Client: My target is a GNAT family acetyltransferase from Bacteroidota: MNTKKINILNYKHDYSHYFEEYNKEWIEKDFSLEPKDKYVLENPEEAIIMSGGKILFAELDGSIIGTVALMKISDEIVELTKMAVGRKWQGLGAGRLLCSSAISEAKKMNFKKIILYSNTRLERALELYRKLGFIELPSEDGMYQRANIKMGISLI

My starting design is a 79-residue minibinder: SRRLLMRLLDRFLALLRQGIAEAKADPEKVQAQELMEEAQRVFKKLKEEEAKVPGGLSKKDAKEMKKVMREFHKHAKLN

How does it sit?

Consultant: All structures and binding changes here come from computer prediction, not laboratory measurement. The binder's three helices meet a helical stretch of the target, with Phe12, Met36, Gln40, Phe43 and Met69 against target Met50. The third helix also reaches target Tyr11, His13, Asn43, Glu45, Glu46 and Ile49, and the binder's tail meets two target strands.

Client: What happens with Gln40 to Asp, in the binder's second helix?

Consultant: Gln40 hydrogen-bonds to the backbone of target Ile49 and rests against Met50. With Asp, predicted binding is much weaker, and no reliable pose emerges. Asp is shorter, charged and lacks a donor group, so it probably cannot make that bond.

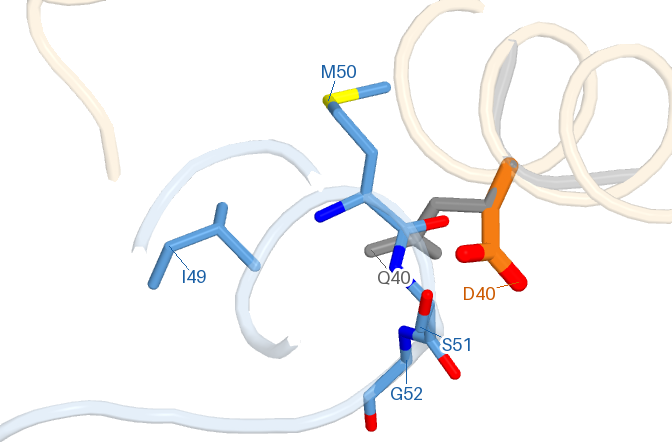
Gln40 to Asp, overlaid on the earlier pose, with the old side chain gray, the new orange, and target Ile49, Met50, Ser51 and Gly52 blue. Only one of the repeated predictions is pictured each time, with dashes for its possible hydrogen bonds; the text counts only contacts that most of the models share.

Client: And Asn79 to Phe, at the tail's end?

Consultant: Asn79 makes a backbone hydrogen bond with target Lys54. The change brings a large predicted loss and leaves the binder's placement uncertain. A backbone contact does not readily explain such sensitivity to the side chain.

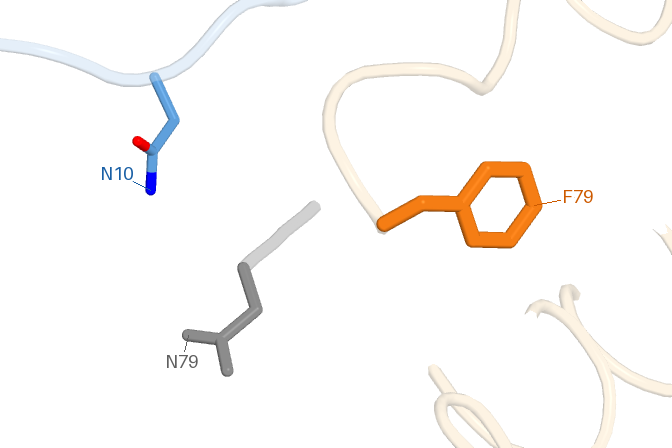
Asn79 to Phe, overlaid on the earlier pose, near target Asn10.

Client: What about Gln40 to Gly?

Consultant: This removes the side chain touching target Ile49 and Met50. It is predicted to impair binding severely, with no dependable pose. Gly offers neither the hydrogen bond nor the packing, and may also loosen the helix.

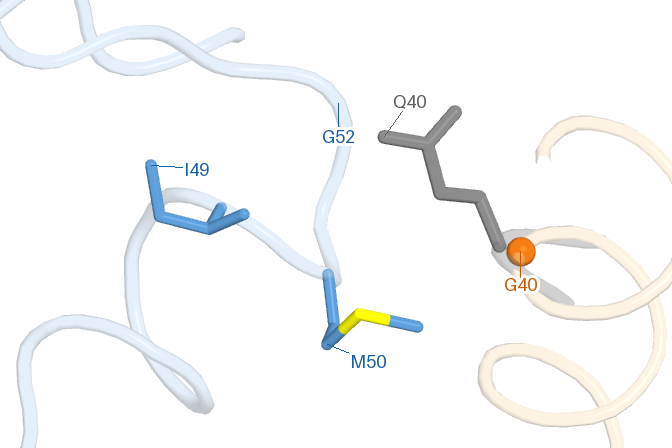
Gln40 to Gly, with target Ile49, Met50 and Gly52.

Client: How does Ala39 to Met fare?

Consultant: Ala39, in the second helix, only grazes target Met50. Predicted binding is stronger, and this design becomes the running best. Met39 now presses against Met50, as does binder Phe72. The longer, flexible side chain probably fills out a hydrophobic pocket around it.

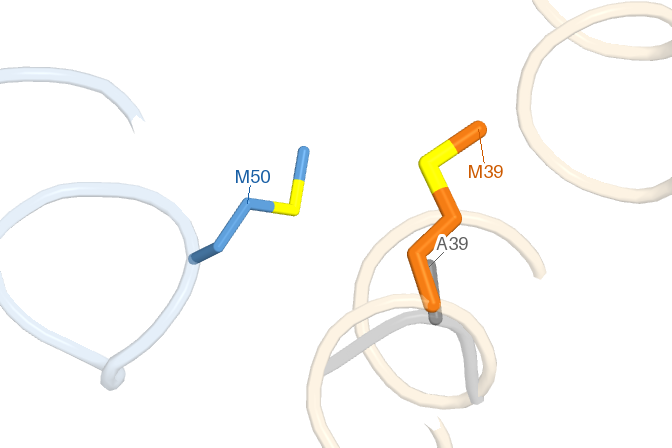
Ala39 to Met, beside target Met50.

Client: With Met39 in place, what does Lys45 to Leu do?

Consultant: Binder Lys45, also in the second helix, has no lasting contact with the target. Predicted binding is essentially unchanged, so Lys stays. Leu finds no partner either, which likely explains the indifference.

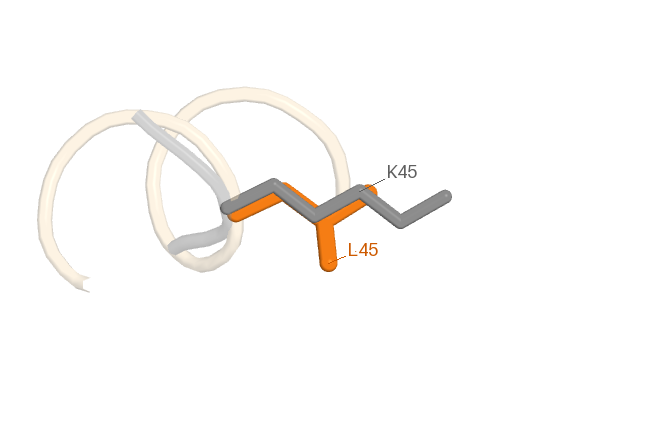
Lys45 to Leu, with no target residue close enough to show.

Client: And His73 to Phe, in the third helix?

Consultant: His73 touches target Tyr11, His13, Glu45 and Ile49, and shares a backbone hydrogen bond with His13. Phe is predicted to improve binding and joins Met39 in the running best.

The new ring keeps Glu45 and Ile49 and reaches Met50, giving up Tyr11 and His13. Binder Met69 also leaves target Glu45, and binder Arg70 leaves His13. A nonpolar ring apparently suits the Ile49 and Met50 patch well enough to outweigh those losses.

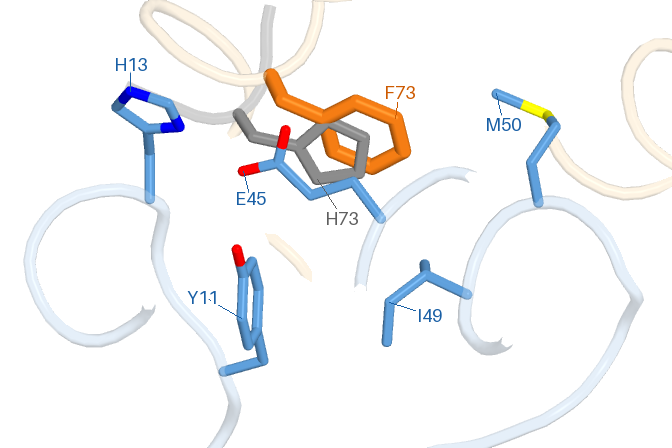
His73 to Phe, among target Tyr11, His13, Glu45, Ile49 and Met50.

Client: What about Lys47 to Ile?

Consultant: Lys47, in the second helix, just brushes target Glu46. The predicted loss is large, and the binder has no trustworthy pose. So faint an original contact does not account for that.

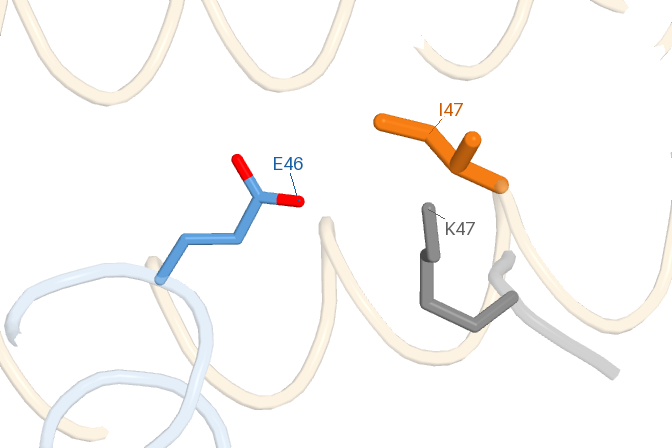
Lys47 to Ile, overlaid on the earlier pose, near target Glu46.

Client: And Leu16 to Phe, in the first helix?

Consultant: Leu16 hardly reaches target Met50. With Phe, predicted binding is far weaker. The ring does meet Met50, but binder Phe12, Met36 and Met39 all lose their hold on it, suggesting that the extra bulk crowds the pocket.

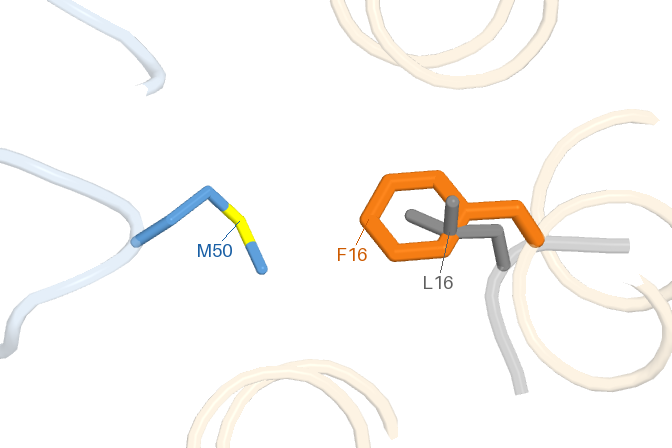
Leu16 to Phe, beside target Met50.

Client: How about Phe12 to Met?

Consultant: Phe12 lies against target Met50 from the first helix. Predicted binding holds about level, so Phe remains. Met keeps that contact, and binder Arg70 regains target His13. Either hydrophobic side chain seems adequate here.

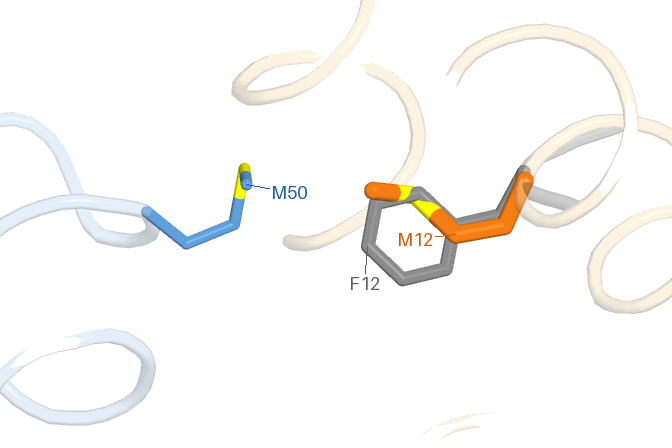
Phe12 to Met, beside target Met50.

Client: What does Val30 to Pro do?

Consultant: Val30 sits in a binder loop without steady target contact. There is no real predicted gain or loss, and Val stays. Pro does not engage the target either, and the loop presumably accommodates its rigidity.

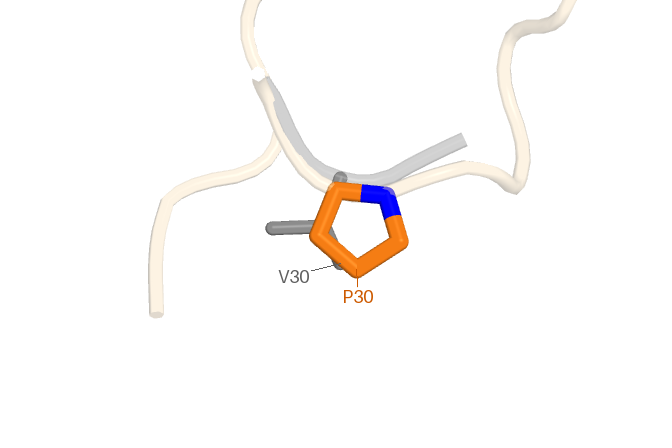
Val30 to Pro, with no target residue within range.

Client: And Leu9 to Tyr?

Consultant: Leu9, in the first helix, has no consistent partner on the target. Predicted binding barely moves, so Leu is kept. Even the larger Tyr makes no lasting contact, so the position probably lies outside the interface.

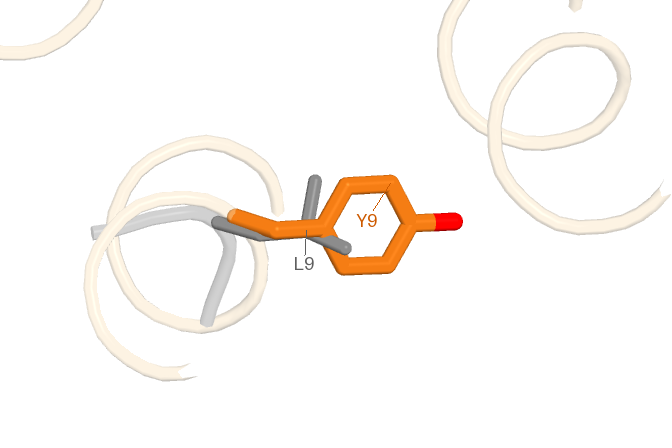
Leu9 to Tyr, with no target residue nearby to draw.

Client: What happens with Met69 to Tyr?

Consultant: Met69, in the third helix, nestles against target Glu46 and Met50. Tyr is predicted to impair binding greatly. It keeps both contacts, adds Glu45, and hydrogen-bonds to the backbones of Glu45 and Glu46, but binder Met36 comes off Met50. The stiff ring may distort the pocket, at a cost the new bonds cannot repay.

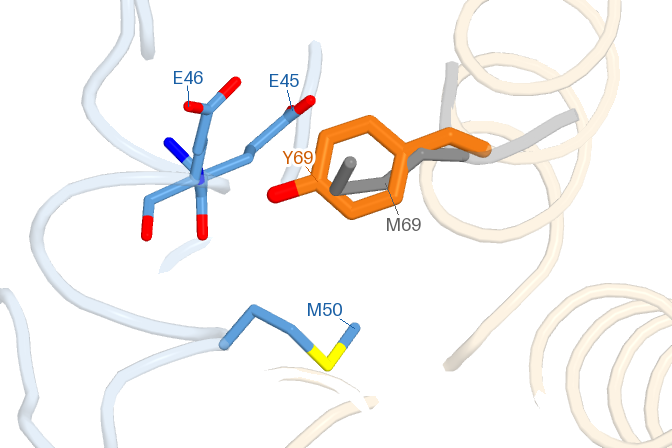
Met69 to Tyr, with target Glu45, Glu46 and Met50.

Client: How does Lys74 to Gln fare?

Consultant: Lys74 leans on target His13 from the third helix. Predicted binding is much the same, and Lys stays. Gln makes the same contact, so the positive charge appears dispensable.

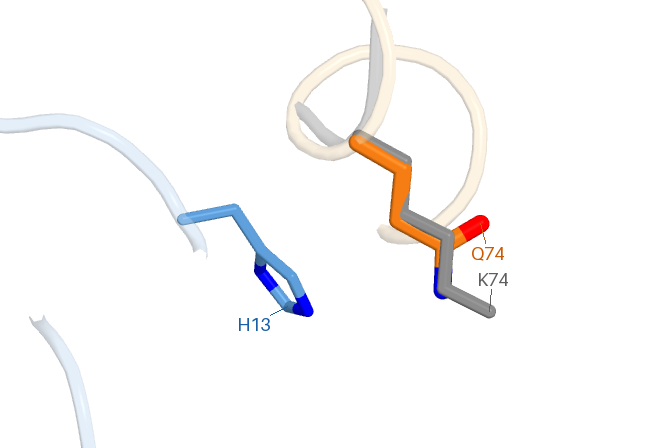
Lys74 to Gln, beside target His13.

Client: And Phe43 to Tyr?

Consultant: Phe43, in the second helix, touches target Glu46 and Met50. The change makes little difference to predicted binding and is not carried forward. Tyr lets go of Glu46 but keeps Met50, likely the more important partner.

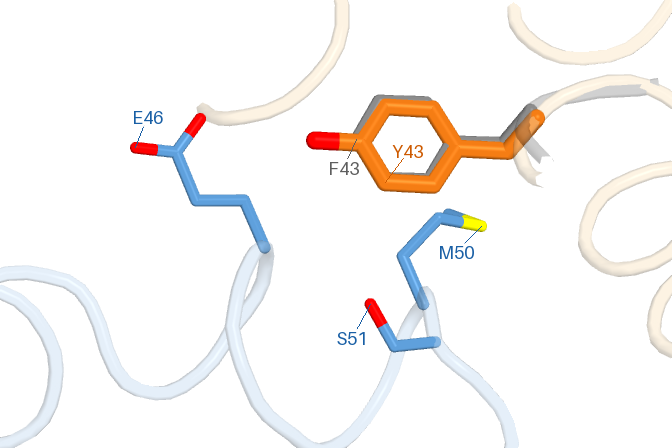
Phe43 to Tyr, with target Glu46, Met50 and Ser51.

Client: What about Phe73 to Ile?

Consultant: Phe73 covers target Glu45, Ile49 and Met50. Ile gives a large predicted loss. It touches His13 and Glu45 but misses Ile49 and Met50. Being hydrophobic seems insufficient without the ring's reach and shape.

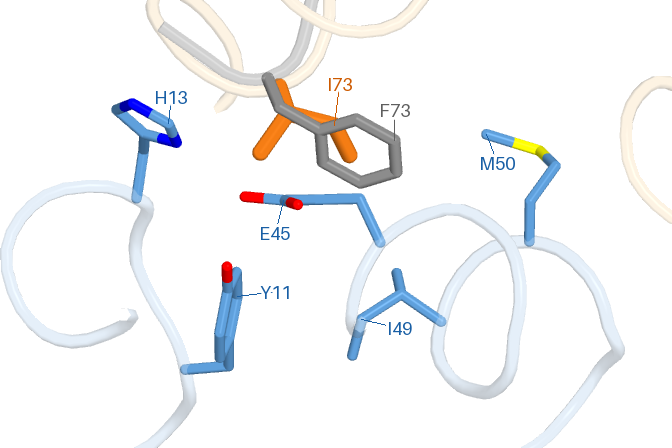
Phe73 to Ile, among target Tyr11, His13, Glu45, Ile49 and Met50.

Client: And Gln40 to Leu?

Consultant: In the running best, Gln40 still bonds to the target's Ile49 backbone and touches Met50. Predicted binding is weaker with Leu. It contacts Met50 and Gly52 but cannot form the hydrogen bond, and binder Met36 and Phe72 slip off Met50. Taken with Asp and Gly, this suggests Gln's amide helps position the pocket.

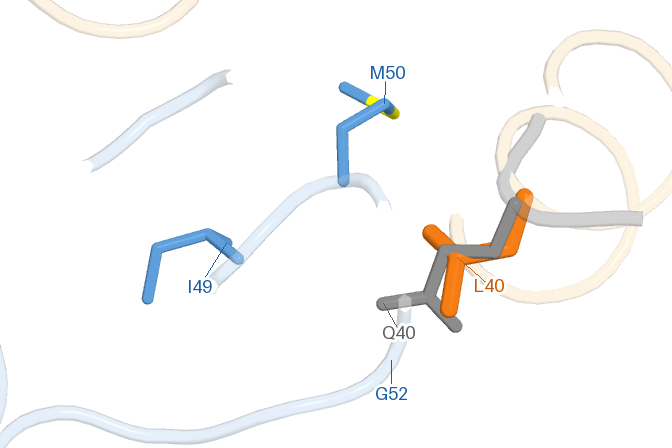
Gln40 to Leu, with target Ile49, Met50 and Gly52.

Client: What does Phe73 to Asp do?

Consultant: It replaces the ring lying on target Glu45, Ile49 and Met50. Predicted binding is much weaker, with no clear placement. A short, negative side chain probably both uncovers the hydrophobic patch and repels Glu45.

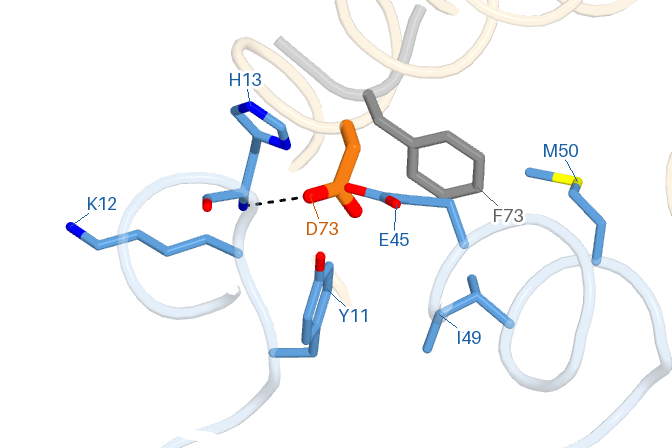
Phe73 to Asp, among target Tyr11, Lys12, His13, Glu45, Ile49 and Met50.

Client: How about Lys47 to Asn?

Consultant: Lys47 has only its glancing contact with target Glu46. Predicted binding is about equal, so Lys remains. Asn makes no steady contact, so the charge seems unnecessary. The trouble with Ile may instead lie in its branched, hydrophobic side chain.

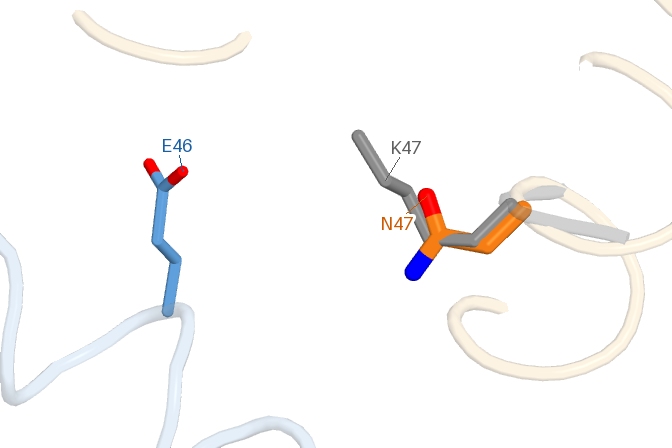
Lys47 to Asn, near target Glu46.

Client: Which design is best overall?

Consultant: The one combining Ala39 to Met and His73 to Phe. Its interface is confidently modelled, and its predicted binding is far stronger than the starting design's: SRRLLMRLLDRFLALLRQGIAEAKADPEKVQAQELMEEMQRVFKKLKEEEAKVPGGLSKKDAKEMKKVMREFFKHAKLN

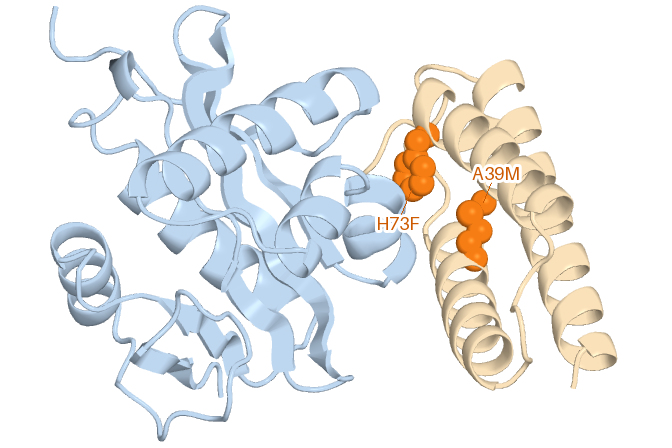
The whole final complex, target pale blue and binder pale orange, with the changed side chains, Met39 and Phe73, as orange spheres.

Client: So what does this target want from a binder?

Consultant: The predictions favor a snug hydrophobic pocket around target Met50, built from binder Phe12, Met36, Met39, Phe43, Met69, Phe72 and Phe73. They prefer flexible Met at 39 and 69, and a nonpolar ring at 73 that also covers target Glu45 and Ile49. Position 40 favors Gln, whose amide can bond to the target's Ile49 backbone. Met serves about as well at 12, Tyr at 43, and Gln at 74 against target His13, while the changes at 9, 30 and 45 hardly matter.

They argue against crowding the pocket with Phe at 16 or Tyr at 69, against Ile or Asp at 73, and against Asp, Gly or Leu at 40. Ile at 47 and Phe at 79 are also disfavored, for less clear reasons. An added contact is a poor trade when it pushes other side chains off target Met50.